Side chains at the interface of a minibinder and a nucleoside-triphosphatase

A phenylalanine sits on a helix of nucleoside-triphosphatase AYL32_004070, from the TACK group, amid leucines, prolines and charged side chains. This surface was the target for an 83-residue minibinder that faced it with its second and third helices. All structures and effects described here were computed, and none was measured.

Target sequence: MKRIVFLTGPPRIGKTTVLVKAVEGLKSLGYKVGGMVSREVREGGVRVGFKIIDLSTGREGWLAHVRQPTGPKISKYRVNLSDLESVGVKSIRDAVLNADVIVIDEVGPMELFSRSFKEAVKTALESGKPLLGTIHYRARDPLINMIKRHGDAEVLEVTAMNRSRLHETIIEAVSASEPLRSRCRRMGSEKH

Starting binder: MVSEREVRRIVREELRRAGLSARTPRGRAILAFLARAGADFARTIRRAARSEGDGPTPAEFRRDLREYLRFETRVARERFRPR

Folding the sequences together gives this model.
């Protein structure tokens, strides 16, 4: 398995769940994990938006919301470009500098409105660091083509058959990758 | 949905609204940046509308594109900042 792994698959198949489990496993092994994840937010059982979370700091922002007053509209949501920049893009840039493993959840239609986001992803791809991410199942963009053609990148489809164990395979492969193989004492090395 | 020609017209409208001219090297670079942003916006909206089974009205599209380009103008100004 290559140092750059992106997960794809149909909605609700569990891409983010697989990614989060892999992140938790890598953290438990002592690796610094940075970057962004997104998660849906519901009110009364109805999805109203998506949050962005900076994995390093826990800082949160909105990716999109039904009541977002400005920004590009996709379906019933408007994209919050300011939060995408200040939380999402910033988290990726910080991870390029400071993390052992970079996480990007998700490269999708909402995030792809931001040229700064696309540039941060390109920088992460070329950083030499392990990168775990997700790609929206139906998204198409030159950036996604670049990821699929990258010599150090692999795109894996999450399926009902593999989703329960795929995070274990990812953790093992990332830990064995050349950038991380000799860093088994990372938590001790980053002492305060 | 709104035509490519109209998207390009709105992009040029934003350049003028921002006080920029395509007659200068910086203005041309920003115009190219905004033209790509506008094309990407339209493509993203069309794909999302097909996937979701609905999309913005033409009026909503134009309004959202103008707001988006105002945001992208701020990004472009920082990227192509004069000395």
């Amino acid at each position: 398995m290559k140092r750059i792994v992106f997960l794809t698959g149909p909605p609700r198949i569990g891409k983010t769940t697989v990614l989060v489990k892999a992140v938790e496993g890598l953290k438990s092994l002592g690796y610094k994990v940075g970057g962004m994840v997104s998660r849906e937010v519901r009110e009364g059982g109805v999805r109203v938006g998506f949050k962005i979370i900076d994995l390093s700091t826990g800082r949160e922002g909105w990716l999109a919301h039904v009541r977002q007053p400005t920004g590009p509209k996709i379906s019933k949501y408007r994209v919050n470009l300011s939060d995408l920049e200040s939380v999402g893009v910033k988290s990726i840039r910080d991870a390029v500098l400071n993390a052992d493993v970079i996480v990007i959840d998700e490269v999708g239609p909402m995030e792809l409105f931001s040229r700064s986001f696309k540039e941060a992803v390109k920088t992460a791809l070329e950083s030499g660091k392990p990168l775990l991410g997700t790609i929206h199942y139906r998204a198409r963009d030159p950036l996604i083509n670049m990821i699929k053609r990258h010599g150090d990148a692999e795109v894996l489809e999450v399926t009902a058959m593999n989703r329960s164990r795929l995070h274990e395979t990812i953790i093992e492969a990332v830990s064995a990758s050349e950038p991380l193989r000799s860093r088994c004492r990372r938590m001790g090395s980053e002492k305060h | 949905m709104v035509s490519e020609r109209e998207v390009r017209r709105i992009v040029r409208e934003e350049l003028r609204r921002a006080g920029l001219s395509a007659r200068t090297p910086r203005g041309r670079a920003i115009l190219a940046f905004l033209a790509r942003a506008g094309a990407d916006f339209a493509r993203t909206i069309r794909r999302a509308a097909r996937s979701e089974g609905d999309g913005p009205t033409p009026a909503e599209f134009r309004r959202d594109l103008r707001e988006y380009l105002r945001f992208e103008t701020r990004v472009a100004r920082e990227r192509f900042r004069p000395r």

Each design made one mutation in the baseline, the best binder up to that point.

E72Q removed the charge from a helix 3 glutamate that only grazed the target's F113 and R115. Relative to the starting baseline, it made the predicted interaction weaker. No reliable pose emerged, so a role for the charge could only be suspected.

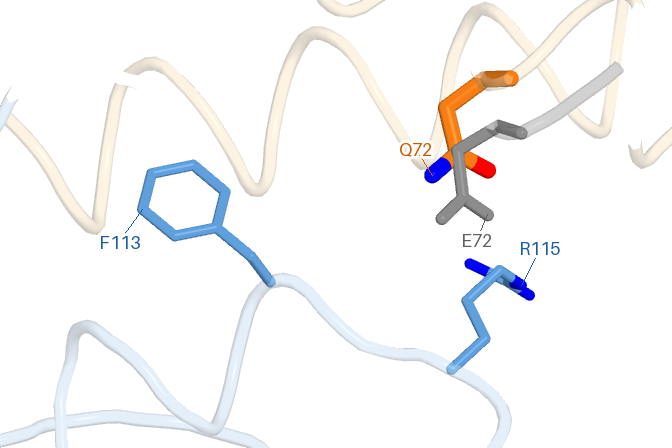
E72Q beside target F113 and R115, with the old side chain gray, the new one orange and target residues blue. Dashes in these pictures mark polar contacts in a single prediction; the discussion ignores those that don't recur across predictions.

F71R replaced a helix 3 phenylalanine that rested against target L81 and E85. It was predicted to leave a far better binder and became the baseline. The arginine kept the L81 contact and formed a salt bridge with E85, probably suiting this spot because it has both a hydrocarbon stem and a positive tip. Binder E72 also paired with target R115, while binder R36 and R47 lost their close approaches to like charges.

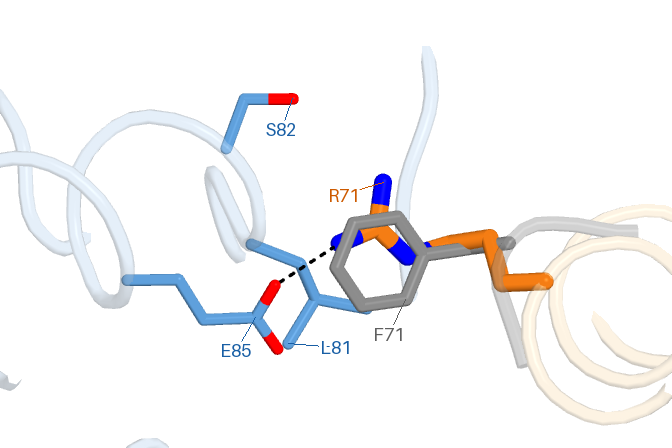
F71R with target L81, S82 and E85.

R71Y put a ring in place of the arginine that spanned target L81 and E85. Modelled engagement fell far below the baseline. Tyrosine touched both residues but made no salt bridge, suggesting that charge was what both aromatic side chains lacked.

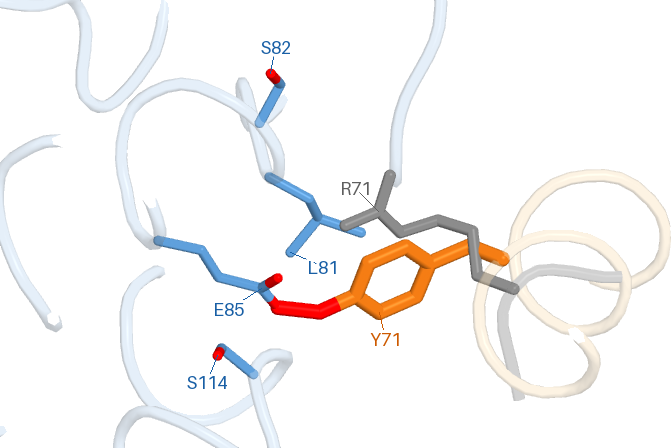
R71Y near target L81, S82, E85 and S114.

E72V replaced the glutamate now paired with target R115. Its predicted effect was to weaken binding greatly. The binder adopted a different pose, with the valine just brushing target S28. Together with E72Q, this hinted that the negative charge helped orient the binder.

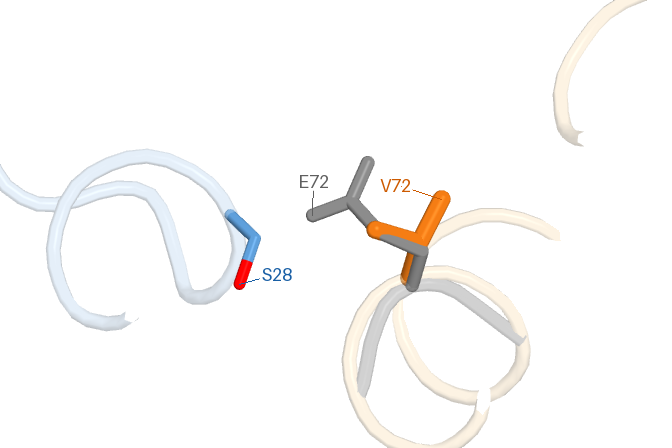
E72V and target S28, with the old binder laid onto the new pose.

Y68M changed a helix 3 tyrosine that lay against target L81 and F113 and hydrogen-bonded to the F113 backbone. It yielded a binder expected to grip far less firmly. Methionine found no stable contact, although binder D64 gained contacts with target P72 and K73. A flexible chain apparently could not stand in for the ring.

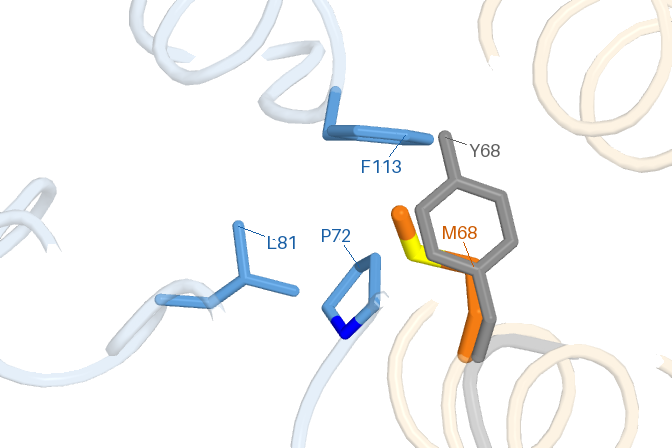
Y68M with target P72, L81 and F113.

D64E lengthened the helix 3 aspartate that formed a salt bridge with target R78. It made the computed interaction much weaker, and the complex could not be placed with confidence. Since the charge was unchanged, side-chain length may have mattered.

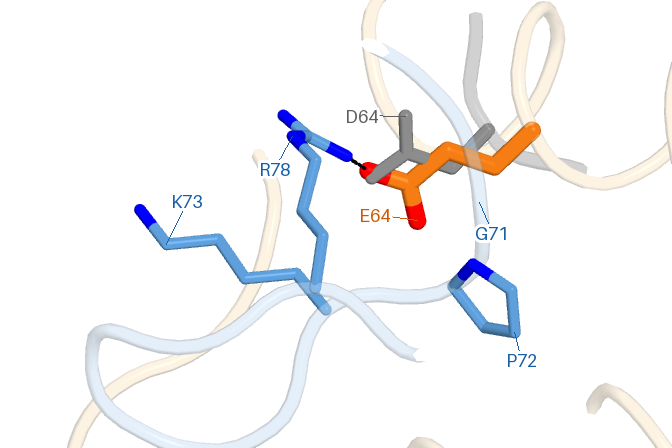
D64E beside target G71, P72, K73 and R78.

D64Q swapped the same partner of target R78 for a longer, neutral amide. The prediction was a far poorer binder. Glutamine hydrogen-bonded to the target's K73 backbone, but the R78 bridge disappeared, as did the one between binder E60 and K73. New contacts elsewhere did not compensate, and the position seemed to need a short acid.

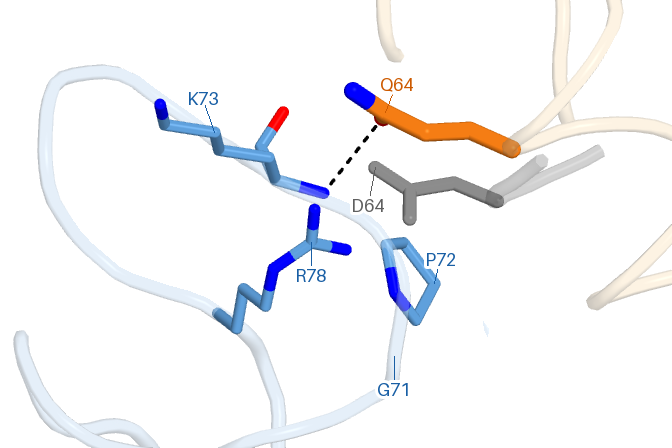
D64Q beside target G71, P72, K73 and R78.

Y68I put a branched side chain where tyrosine met target L81 and F113. Predicted engagement was reduced. Isoleucine leaned on target P72 instead, and binder D64 and E67 bonded to the backbone of that loop. Hydrophobicity alone was probably insufficient without the reach to L81.

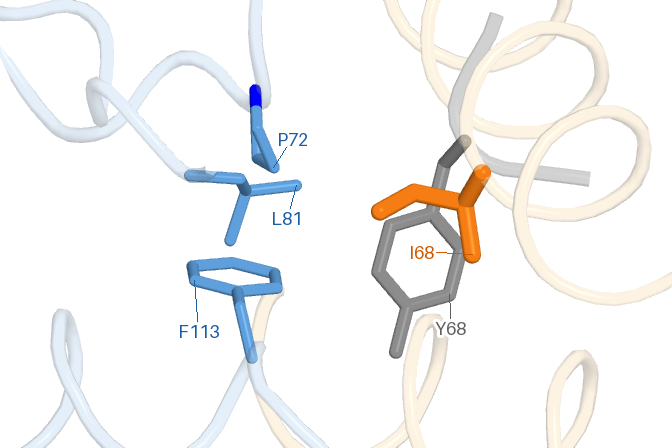
Y68I with target P72, L81 and F113.

F41V shrank a helix 2 phenylalanine nestled against target P72 and F113. Its effect was to weaken modelled binding sharply. Valine reached only F113, suggesting that the large ring was needed to cover both nonpolar residues.

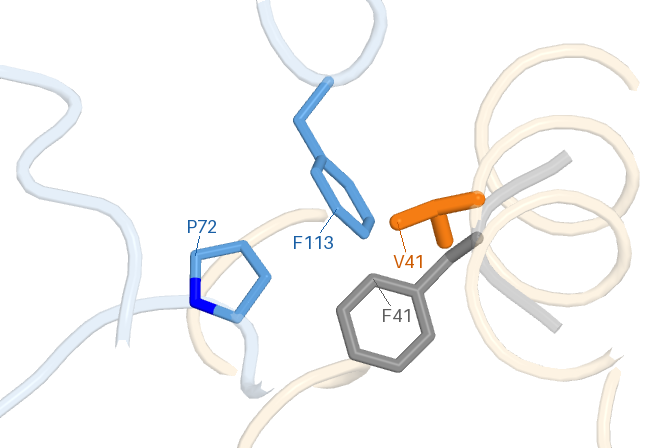
F41V facing target P72 and F113.

R47N replaced a helix 2 arginine that lay along target R140 and hydrogen-bonded to its backbone. The resulting binder was predicted to grip more firmly and became the baseline. Asparagine kept both contacts, plausibly benefiting from carrying no positive charge beside an arginine. Nearby, binder T44 shifted from target P109 to L112, and binder R43 reached target P142 while nearing K118.

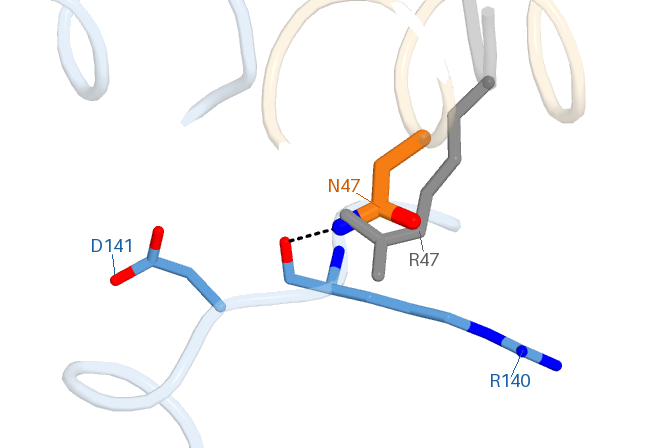
R47N with target R140 and D141.

A48K enlarged a helix 2 alanine that sat against target I74. Relative to the new baseline, it made the predicted interaction far weaker. Lysine touched target P109 as well as I74, but fitting a long, charged chain between nonpolar residues probably cost more than the added contact returned.

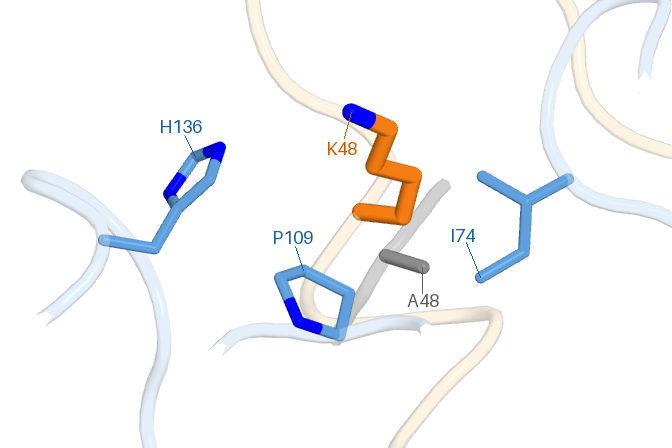
A48K among target I74, P109 and H136.

E60K reversed the charge of a helix 3 glutamate paired with target K73. It was predicted to leave a poorer binder. The new lysine held no lasting contact, consistent with an attraction having turned into repulsion.

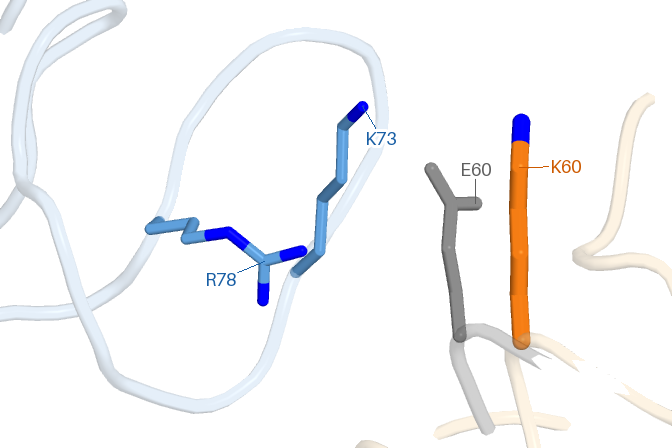
E60K near target K73 and R78.

T44F introduced a ring where a helix 2 threonine met target L112 and F113. Computed engagement dropped steeply. Phenylalanine touched the same pair, but binder R43 and N47 lost their packing against target P142 and R140, respectively. The extra bulk may have propped this part of the helix away.

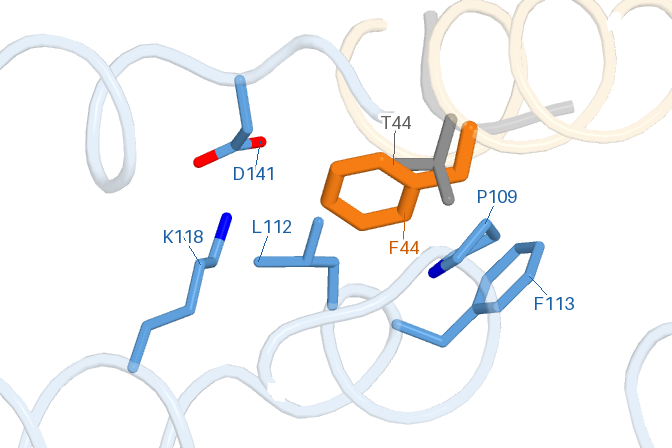
T44F with target P109, L112, F113, K118 and D141.

R43W replaced a helix 2 arginine that touched target P142 and lay near the like charge of K118. The expected effect was much weaker binding. Tryptophan only skimmed target R140, D141 and P142, and binder N47 lost its hold on R140. The rigid ring probably fitted this loop poorly, outweighing any relief from repulsion.

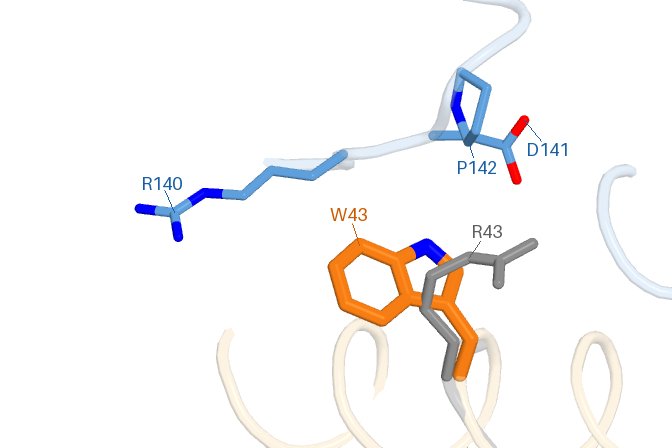
R43W beside target R140, D141 and P142.

I45T exchanged a helix 2 isoleucine resting on target F113 for a smaller, polar residue. It yielded a binder predicted to hold more firmly, which became the baseline. Threonine hardly reached F113, and binder Y68 stopped packing against that residue while keeping its backbone hydrogen bond. These contacts did not explain the gain.

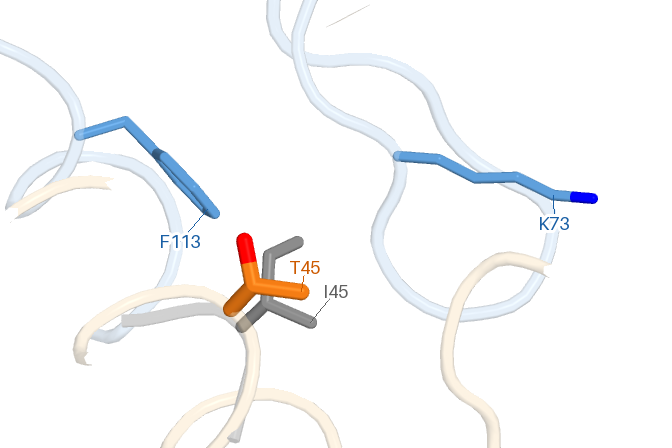
I45T with target K73 and F113.

Y68W enlarged the ring that now touched target L81 and bonded to the F113 backbone. It made the modelled interaction weaker than the baseline. Tryptophan made only glancing contact with either, while binder F33 lost target R115 and binder R71 lost a hydrogen bond to target S82. The double ring was probably too large to seat well.

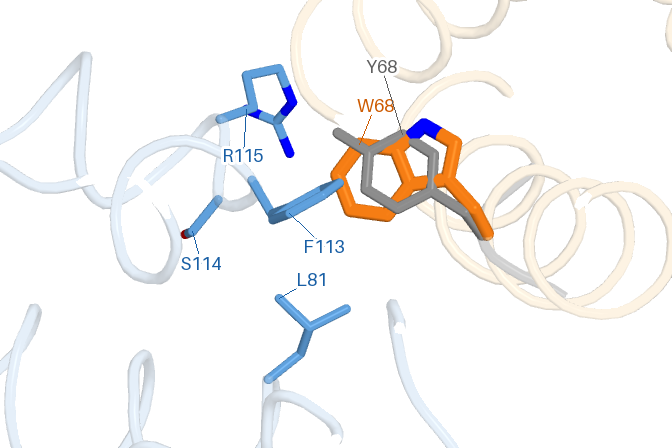
Y68W near target L81, F113, S114 and R115.

Y68F removed just the hydroxyl from that tyrosine beside target L81 and F113. It was predicted to leave binding about the same, and the baseline kept its tyrosine. Phenylalanine retained the L81 contact without the hydrogen bond. Set beside methionine, isoleucine and tryptophan, it suggested that a six-membered ring against L81 mattered more than the bond.

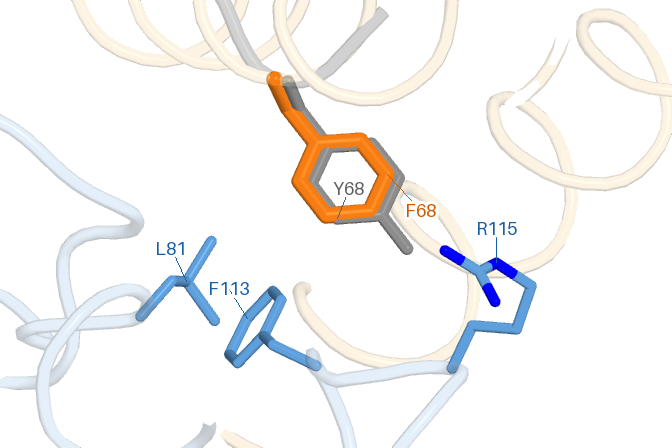
Y68F with target L81, F113 and R115.

The best design overall carried F71R, R47N and I45T. It ranked far above the start in predicted binding, and its interface was modelled with confidence.

Final binder: MVSEREVRRIVREELRRAGLSARTPRGRAILAFLARAGADFARTTRNAARSEGDGPTPAEFRRDLREYLRRETRVARERFRPR

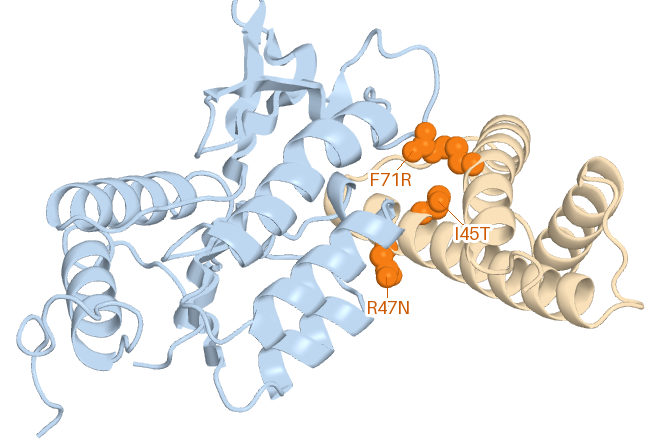
The final complex, with the target pale blue, the binder pale orange and the side chains changed by F71R, R47N and I45T as orange spheres.

Against this target, the predictions favored a nonpolar center with closely fitted side chains. On the binder, that meant phenylalanine at 41 across target P72 and F113, and tyrosine or phenylalanine at 68 against target L81. Smaller residues did better along the neighboring stretch of helix 2, with threonine at 44 and 45, alanine at 48, and neutral asparagine at 47 beside target R140.

Around that center, they favored complementary charges: binder arginine at 71 for target E85, glutamate at 72 for target R115, glutamate at 60 for target K73, and the shorter aspartate at 64 for target R78. Arginine at 43 also paired with target D141 in the final model. The changes to avoid, by these predictions, were removing or reversing those charges, lengthening the acid at 64, shrinking the ring at 41, using an aliphatic chain or a double ring at 68, and adding bulk at 43, 44 or 48.